# Designing a minibinder for a Clp R domain-containing protein

Our target is a Clp R domain-containing protein from a Vulcanimicrobiota bacterium.

Target sequence: MTDSDQIRLGDDLLGVMRTAVTIAIWHGAEFVAPPHLLLALLTDSRVGPAIDPLVPRERIDKAAEDAAKKLPEVLEIPEGALPGDEQPPFARYDTLAFRSQDGERTLYLDAEAQRVFVEGARRAGEVYHAKHLVYGFTAEAVKERDLLDLFGSDPQGVAAAVDGL

Starting binder: SYREILSRLPNNGEPVEMHVDQSDLSPEEQYAANARAVRVLSPEEAERYIDVLENAGLGVAPEVIARLRRLLEEKKRQ

Here is the predicted structure of the unmutated complex.
């Protein structure tokens, strides 16, 4: 893969991700979960107003609290599936890590949040913006009941709300 | 396909890391970024959010924390 194939993380997306980590830490969570990401999207200056009237805020708040109480599953790859002789643990190597500069805090996305993020990346062009994270959410919501519940009943309507951004 | 998408993220063969600390942002940038969250969150949530910014080693300047707390007090009066 050349440098021209890389996706750049937009400043809006980076801000959302920083906010999501702060929310997760406030809840005492060991991982960043989908409701933390969605609350952070609500704080974005463009995405937030577009989706706020369409999503069930109280249900999202409850899910963020509940996520902190669960031990999240991590992605596993069978031994030998990665190239090379030495490799980091798969969950940390293939999972986004959110690290403070002093190295004292590292949080990872849980498996569901990771799938949402990667699906957003699939839908992004050269720049991954906050709206693409919305698309990742809505695409995964059709597969996952707990994600669907975060949008009430209309993930397609939420995706359409950010199309113009 | 999953690994193909991950390889397009800026990770250069390492875990994809996002630095969540804000020490590289100016105080005005720090305030702008976090004030949006304080405005959207409920007053109780915003208080906990600011407490994390202050105490979790996220590189947010003390003067920014003070500004965010003043914003929260203004929000509570509404």
């Amino acid at each position: 893969m050349t440098d021209s194939d890389q996706i750049r993380l937009g400043d809006d997306l980076l801000g959302v991700m920083r906010t999501a980590v702060t929310i997760a830490i406030w809840h005492g969570a060991e991982f960043v979960a989908p409701p933390h990401l969605l609350l952070a999207l609500l704080t974005d200056s463009r995405v937030g107003p577009a989706i706020d009237p369409l999503v069930p805020r109280e249900r999202i708040d409850k899910a963020a609290e509940d996520a902190a109480k669960k031990l999240p599953e991590v992605l596993e790859i069978p031994e030998g599936a990665l190239p090379g002789d030495e490799q980091p643990p798969f969950a940390r190597y293939d999972t986004l890590a959110f690290r403070s500069q002093d190295g004292e805090r590292t949080l990872y996305l849980d498996a569901e949040a990771q799938r949402v993020f990667v699906e957003g990346a699939r839908r992004a062009g050269e720049v991954y913006h906050a709206k693409h994270l919305v698309y990742g959410f809505t695409a995964e919501a059709v597969k996952e009941r707990d994600l669907l519940d975060l949008f009430g009943s209309d993930p397609q309507g939420v995706a359409a709300a950010v199309d113009g951004l | 396909s999953y690994r193909e998408i991950l390889s397009r993220l800026p990770n250069n063969g390492e875990p994809v890391e996002m630095h969540v600390d804000q020490s590289d942002l100016s105080p005005e940038e720090q305030y702008a970024a976090n004030a949006r969250a304080v405005r959207v969150l409920s007053p109780e949530e915003a208080e906990r959010y600011i407490d994390v910014l202050e105490n979790a080693g996220l590189g947010v300047a003390p003067e920014v924390i003070a500004r965010l707390r003043r914003l929260l007090e203004e929000k509570k009066r509404q």

Every structure and binding effect we discuss is predicted by computer, and none is measured at the bench.

## 1. I5M and E45Y

We begin with I5M and E45Y, and the modelled interface deteriorates sharply. In the binder's first helix, methionine touches the same target residues as isoleucine: V118, A121 and R122. In the third helix, tyrosine stays against target W26 and hydrogen-bonds to the backbone of D61, but gives up glutamate's salt bridge to R57. That loss may matter, though we cannot separate the two changes.

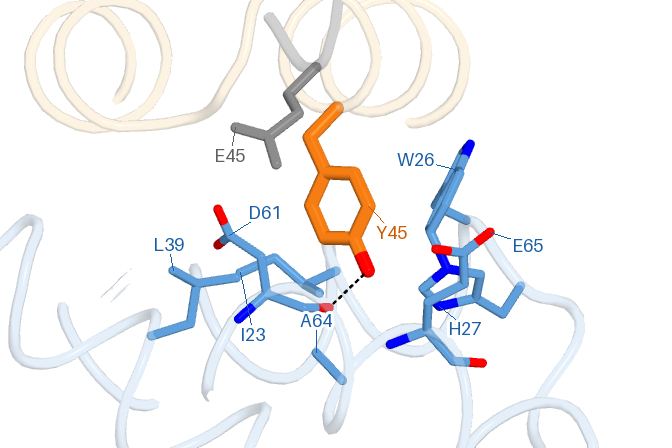
E45Y near target W26 and D61, with the old side chain gray, the new one orange and target residues blue. These views use one predicted model apiece and draw its polar contacts as dashes; the text follows the consensus of the predictions, so the two can differ.

## 2. L41K

With L41K alone, the design scores far below the parent sequence. This loop leucine only grazes target W26 and R57, yet with lysine the binder can no longer be placed reliably. A positive charge may be unwelcome so near an arginine.

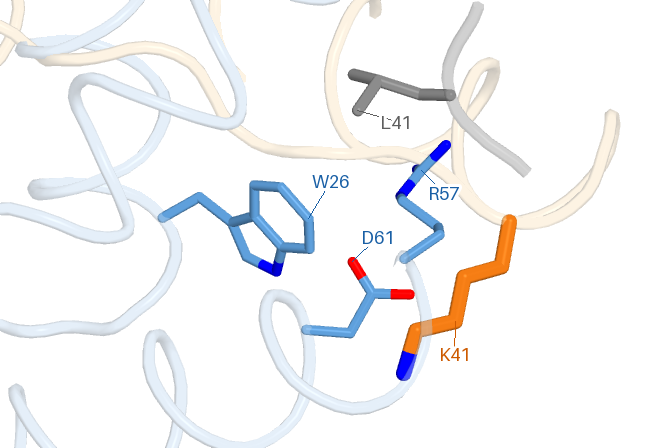
L41K, laid onto the earlier design's pose, beside target W26, R57 and D61.

## 3. V52F and A56Q

Next come V52F and A56Q, which score far below the parent sequence. Phenylalanine, in the third helix, meets target T22, I25 and W26, as valine does. In the following loop, glutamine loses alanine's contact and backbone hydrogen bond with target R105. The salt bridge from binder E45 to target R57 also disappears, so perhaps the bulkier pair shifts the helix.

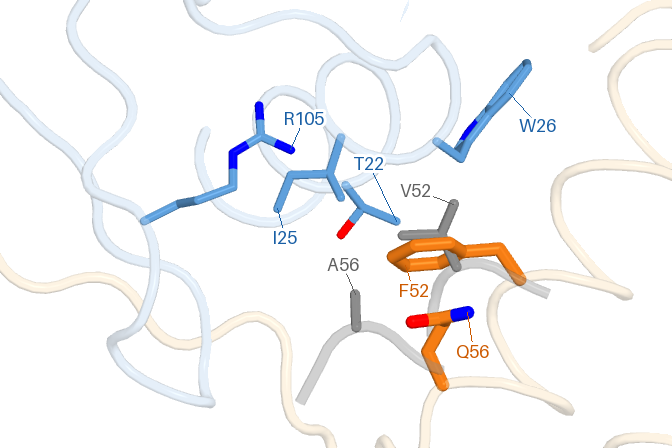
V52F and A56Q with target T22, I25, W26 and R105.

## 4. Y2R and V16G

With Y2R and V16G, the modelled interface improves. Arginine in the first helix keeps tyrosine's contact with target V118 but loses its hydrogen bond to Q114. Glycine gives up valine's contact with target L96, and its backbone pairs with T95 instead of A97. A more flexible loop might ease the neighbouring binder strand into place, but the contacts offer no clear explanation. Both changes enter the parent sequence.

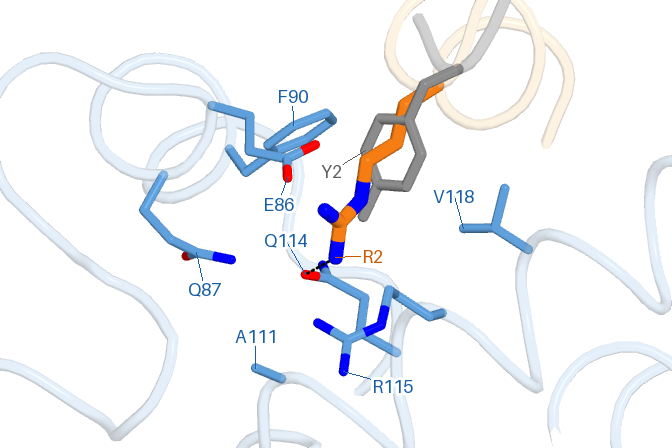
Y2R near target Q114, R115 and V118.

## 5. E17H and V52M

Now take E17H with V52M: the modelled interface deteriorates badly. Histidine on the binder's strand still touches target A97 but lacks the salt bridge to R99, which binder E14 picks up. Methionine retains target I25 and W26 while losing T22. Either change could be responsible, although enlarging V52 again accompanies a large drop.

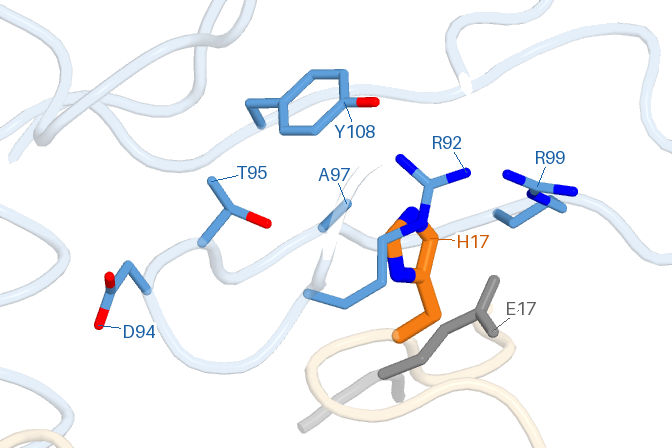
E17H beside target A97 and R99.

## 6. P10T

P10T scores about level with the parent sequence and is not kept. The loop proline rests against target L9, whereas threonine touches Q6 and makes backbone hydrogen bonds with I7 and L9. Threonine has the backbone NH that proline lacks, but the added bonding may be offset by lost rigidity.

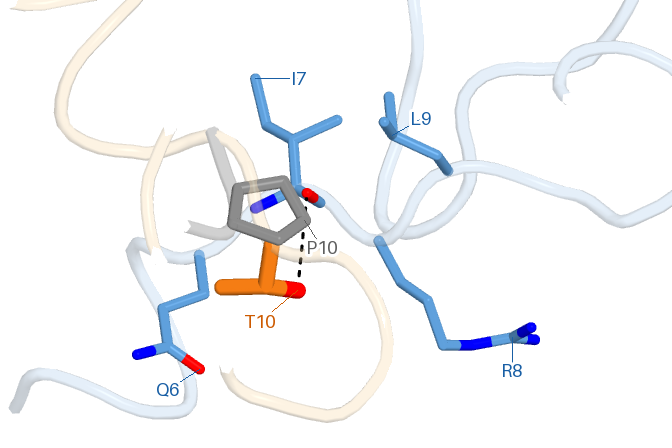
P10T alongside target Q6, I7 and L9.

## 7. H19I and L41A

Together, H19I and L41A score below the parent sequence. On the strand, isoleucine leans against target R99, which histidine only brushes. Alanine, however, loses the contact that leucine now makes with target W26. Recalling L41K, we can suspect that this loop needs a sizeable nonpolar side chain.

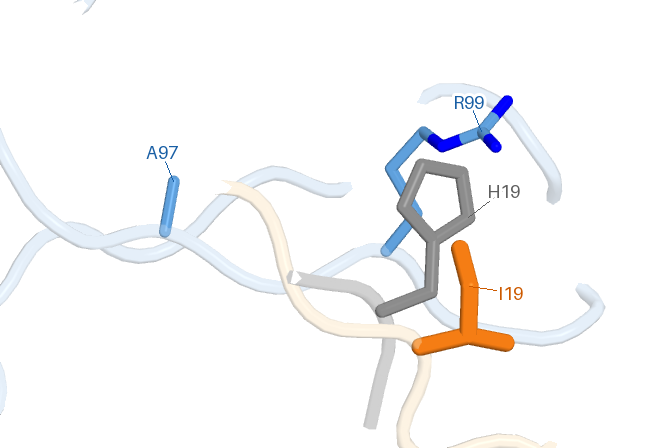
H19I next to target A97 and R99.

## 8. Q22W

The modelled interface improves with Q22W. Both side chains at this loop position lie against target R18, but tryptophan offers a broad aromatic face, a good partner for arginine. Next door, binder D21 gains contact with target S100 and a hydrogen bond to the backbone of Q101, so the loop may also sit better. We carry W22 forward.

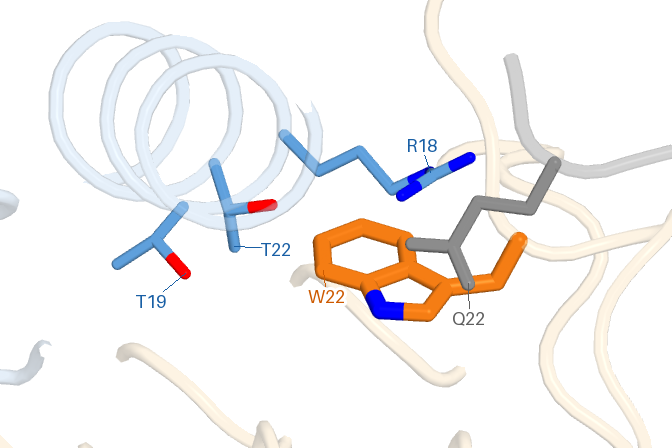
Q22W with target R18, T19 and T22.

## 9. R36K

R36K leaves the modelled interface about as good as before. In the second helix, lysine keeps the contact with target S45 but loses arginine's hydrogen bond to the backbone of T43. That bond appears dispensable, though a new one from binder H19 to target Q101 may compensate. The parent sequence stands.

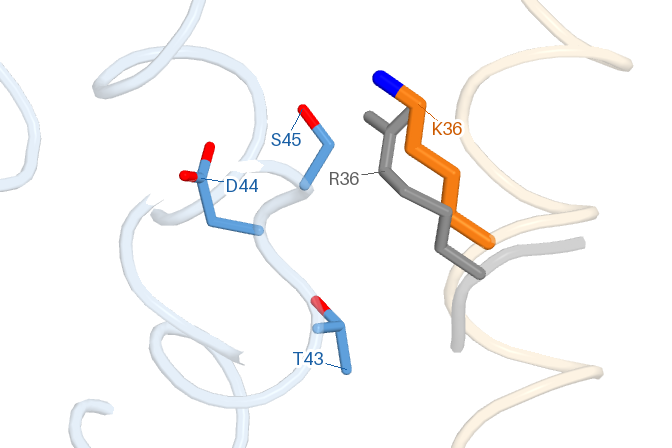
R36K near target T43, D44 and S45.

## 10. Y49E

After Y49E, the modelled interface deteriorates steeply. Tyrosine in the third helix covers target T19, T22 and I23. Glutamate keeps T22 and hydrogen-bonds to W26, but leaves T19 and I23, while binder L41 and L58 lose target contacts too. A charged group is probably a poor substitute for a ring on this largely nonpolar surface.

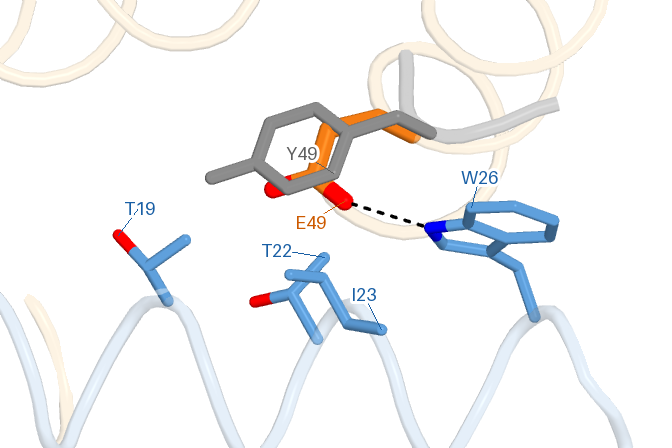
Y49E facing target T19, T22, I23 and W26.

## 11. D21Y and L58F

The loop changes D21Y and L58F score roughly the same as the parent sequence. Tyrosine adds contact with target R99 but loses aspartate's hydrogen bond to the Q101 backbone. Phenylalanine keeps target T22 and I25 and reaches S100. The rings fit without a net gain, so we keep neither.

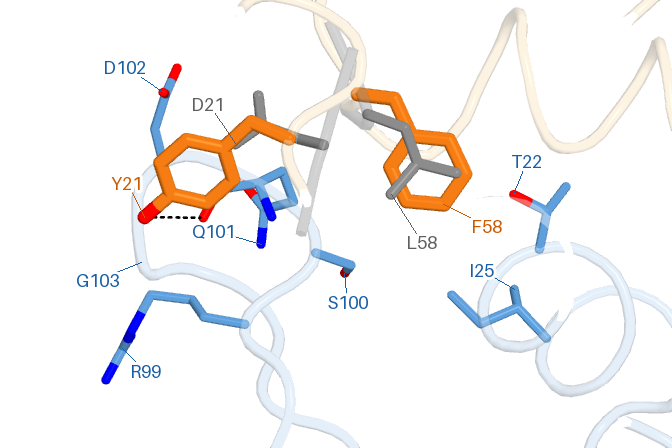
D21Y and L58F around target T22, I25, R99, S100 and Q101.

## 12. R3N and E45Q

R3N with E45Q scores above the parent sequence. Position 3, in the first helix, has little target contact either way. At position 45, glutamate forms a salt bridge with target R57 but sits near the negative D61. Neutral glutamine hydrogen-bonds to both and stays against W26, whereas the earlier tyrosine engages D61 but not R57. Removing repulsion while holding both partners plausibly explains the gain, though R3N may contribute. Both changes join the parent sequence.

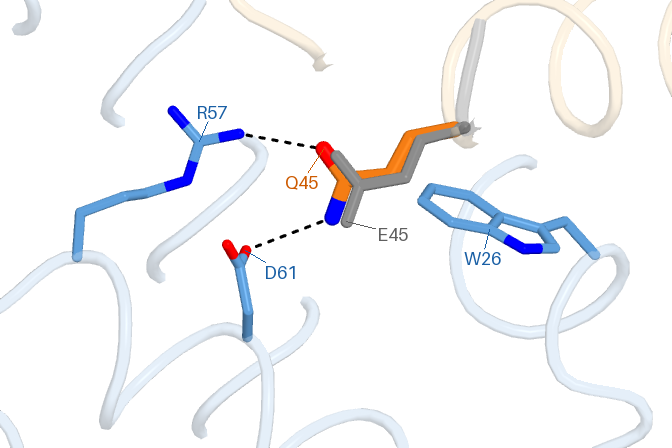
E45Q among target W26, R57 and D61.

## 13. S7L and Y49R

When we combine S7L and Y49R, the design scores far below the parent sequence, and its position on the target becomes uncertain. In the parent sequence, S7 in the first helix bonds to target Q6 through its backbone, while Y49 spans target T19, T22, I23 and W26. Given Y49E, another charge at position 49 is the likelier cause, but S7L is untested alone.

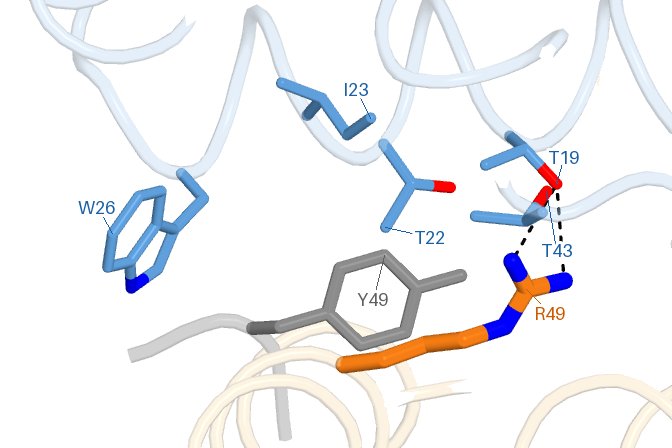
Y49R with target T19, T22, I23 and W26.

## 14. E17W and V20Y

With E17W and V20Y, the modelled interface holds roughly steady, and the parent sequence stays. Tryptophan trades the salt bridge with target R99 for contact with A97 and R99. In the loop, valine touches target M17 and R18, while tyrosine reaches L9 and L14 and makes a backbone hydrogen bond to R18. So the salt bridge can go, at least in this pairing, which casts further suspicion on V52M in design 5.

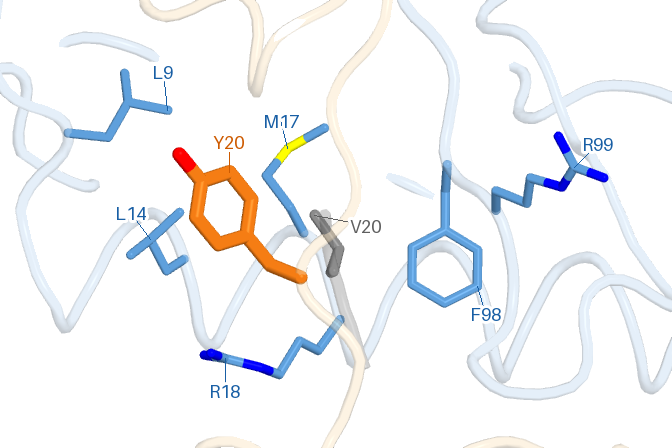
V20Y surrounded by target L9, L14, M17 and R18.

## 15. R2H and V20S

R2H and V20S score on a par with the parent sequence and are set aside. Arginine by now only skims the target, whereas histidine hydrogen-bonds to Q114 and touches V118. Serine exchanges valine's contacts with target M17 and R18 for F98. Both positions may be tolerant, or a gain and a loss may cancel.

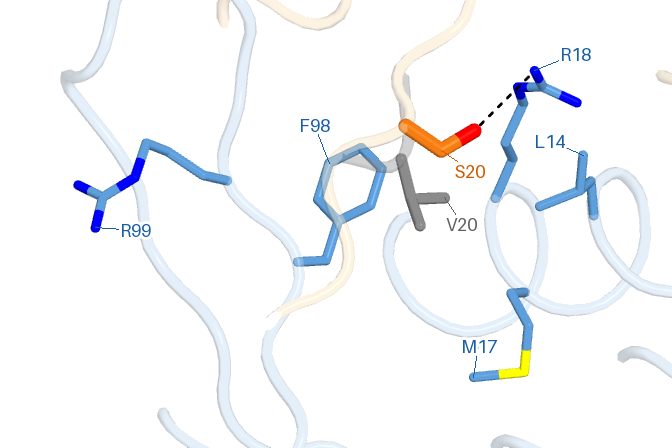
V20S near target M17, R18 and F98.

## 16. I5F and E17D

I5F and E17D make little difference to the modelled interface. Phenylalanine meets target V118 and R122, just as isoleucine does, and the shorter aspartate preserves the salt bridge to target R99. Similar chemistry with similar partners probably explains the tie, and neither change is kept.

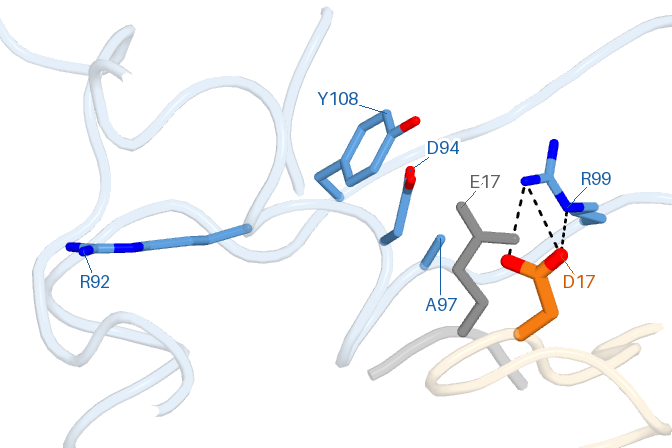
E17D beside target A97 and R99.

## What this target wants from a binder

The best sequence comes from design 12 and carries Y2R, R3N, V16G, Q22W and E45Q. It scores far above the start, with a confidently predicted interface.

Final binder: SRNEILSRLPNNGEPGEMHVDWSDLSPEEQYAANARAVRVLSPEQAERYIDVLENAGLGVAPEVIARLRRLLEEKKRQ

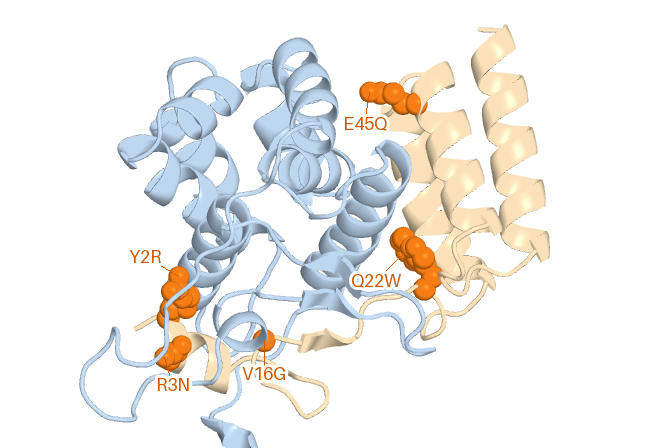
The final complex, with the target pale blue, the binder pale orange and side chains that differ from the start as orange spheres.

The predictions favor a closely fitted, mostly nonpolar cover for target T19, T22, I23, I25 and W26. That means tyrosine at binder position 49, leucine at 41 and, judging from paired changes, compact valine at 52. Beside them, they favor a neutral hydrogen-bonding residue at 45, between target R57 and D61, and tryptophan at 22, against target R18.

Elsewhere in the model, binder I5 and L6 cover target V118, and binder M18 touches target L96 and F117 while pairing its backbone with A97. These contacts suggest keeping hydrophobic residues there, although positions 6 and 18 are untested. Binder positions 10, 20, 21, 36 and 58 appear more forgiving, and position 17 accepts an acid or tryptophan beside target R99.

For predicted binding, avoid a charge at 49, lysine at 41 and probably extra bulk at 52. And judge a new hydrogen bond by what it replaces: Y49E gains one, gives up an aromatic ring, and scores far below its parent sequence.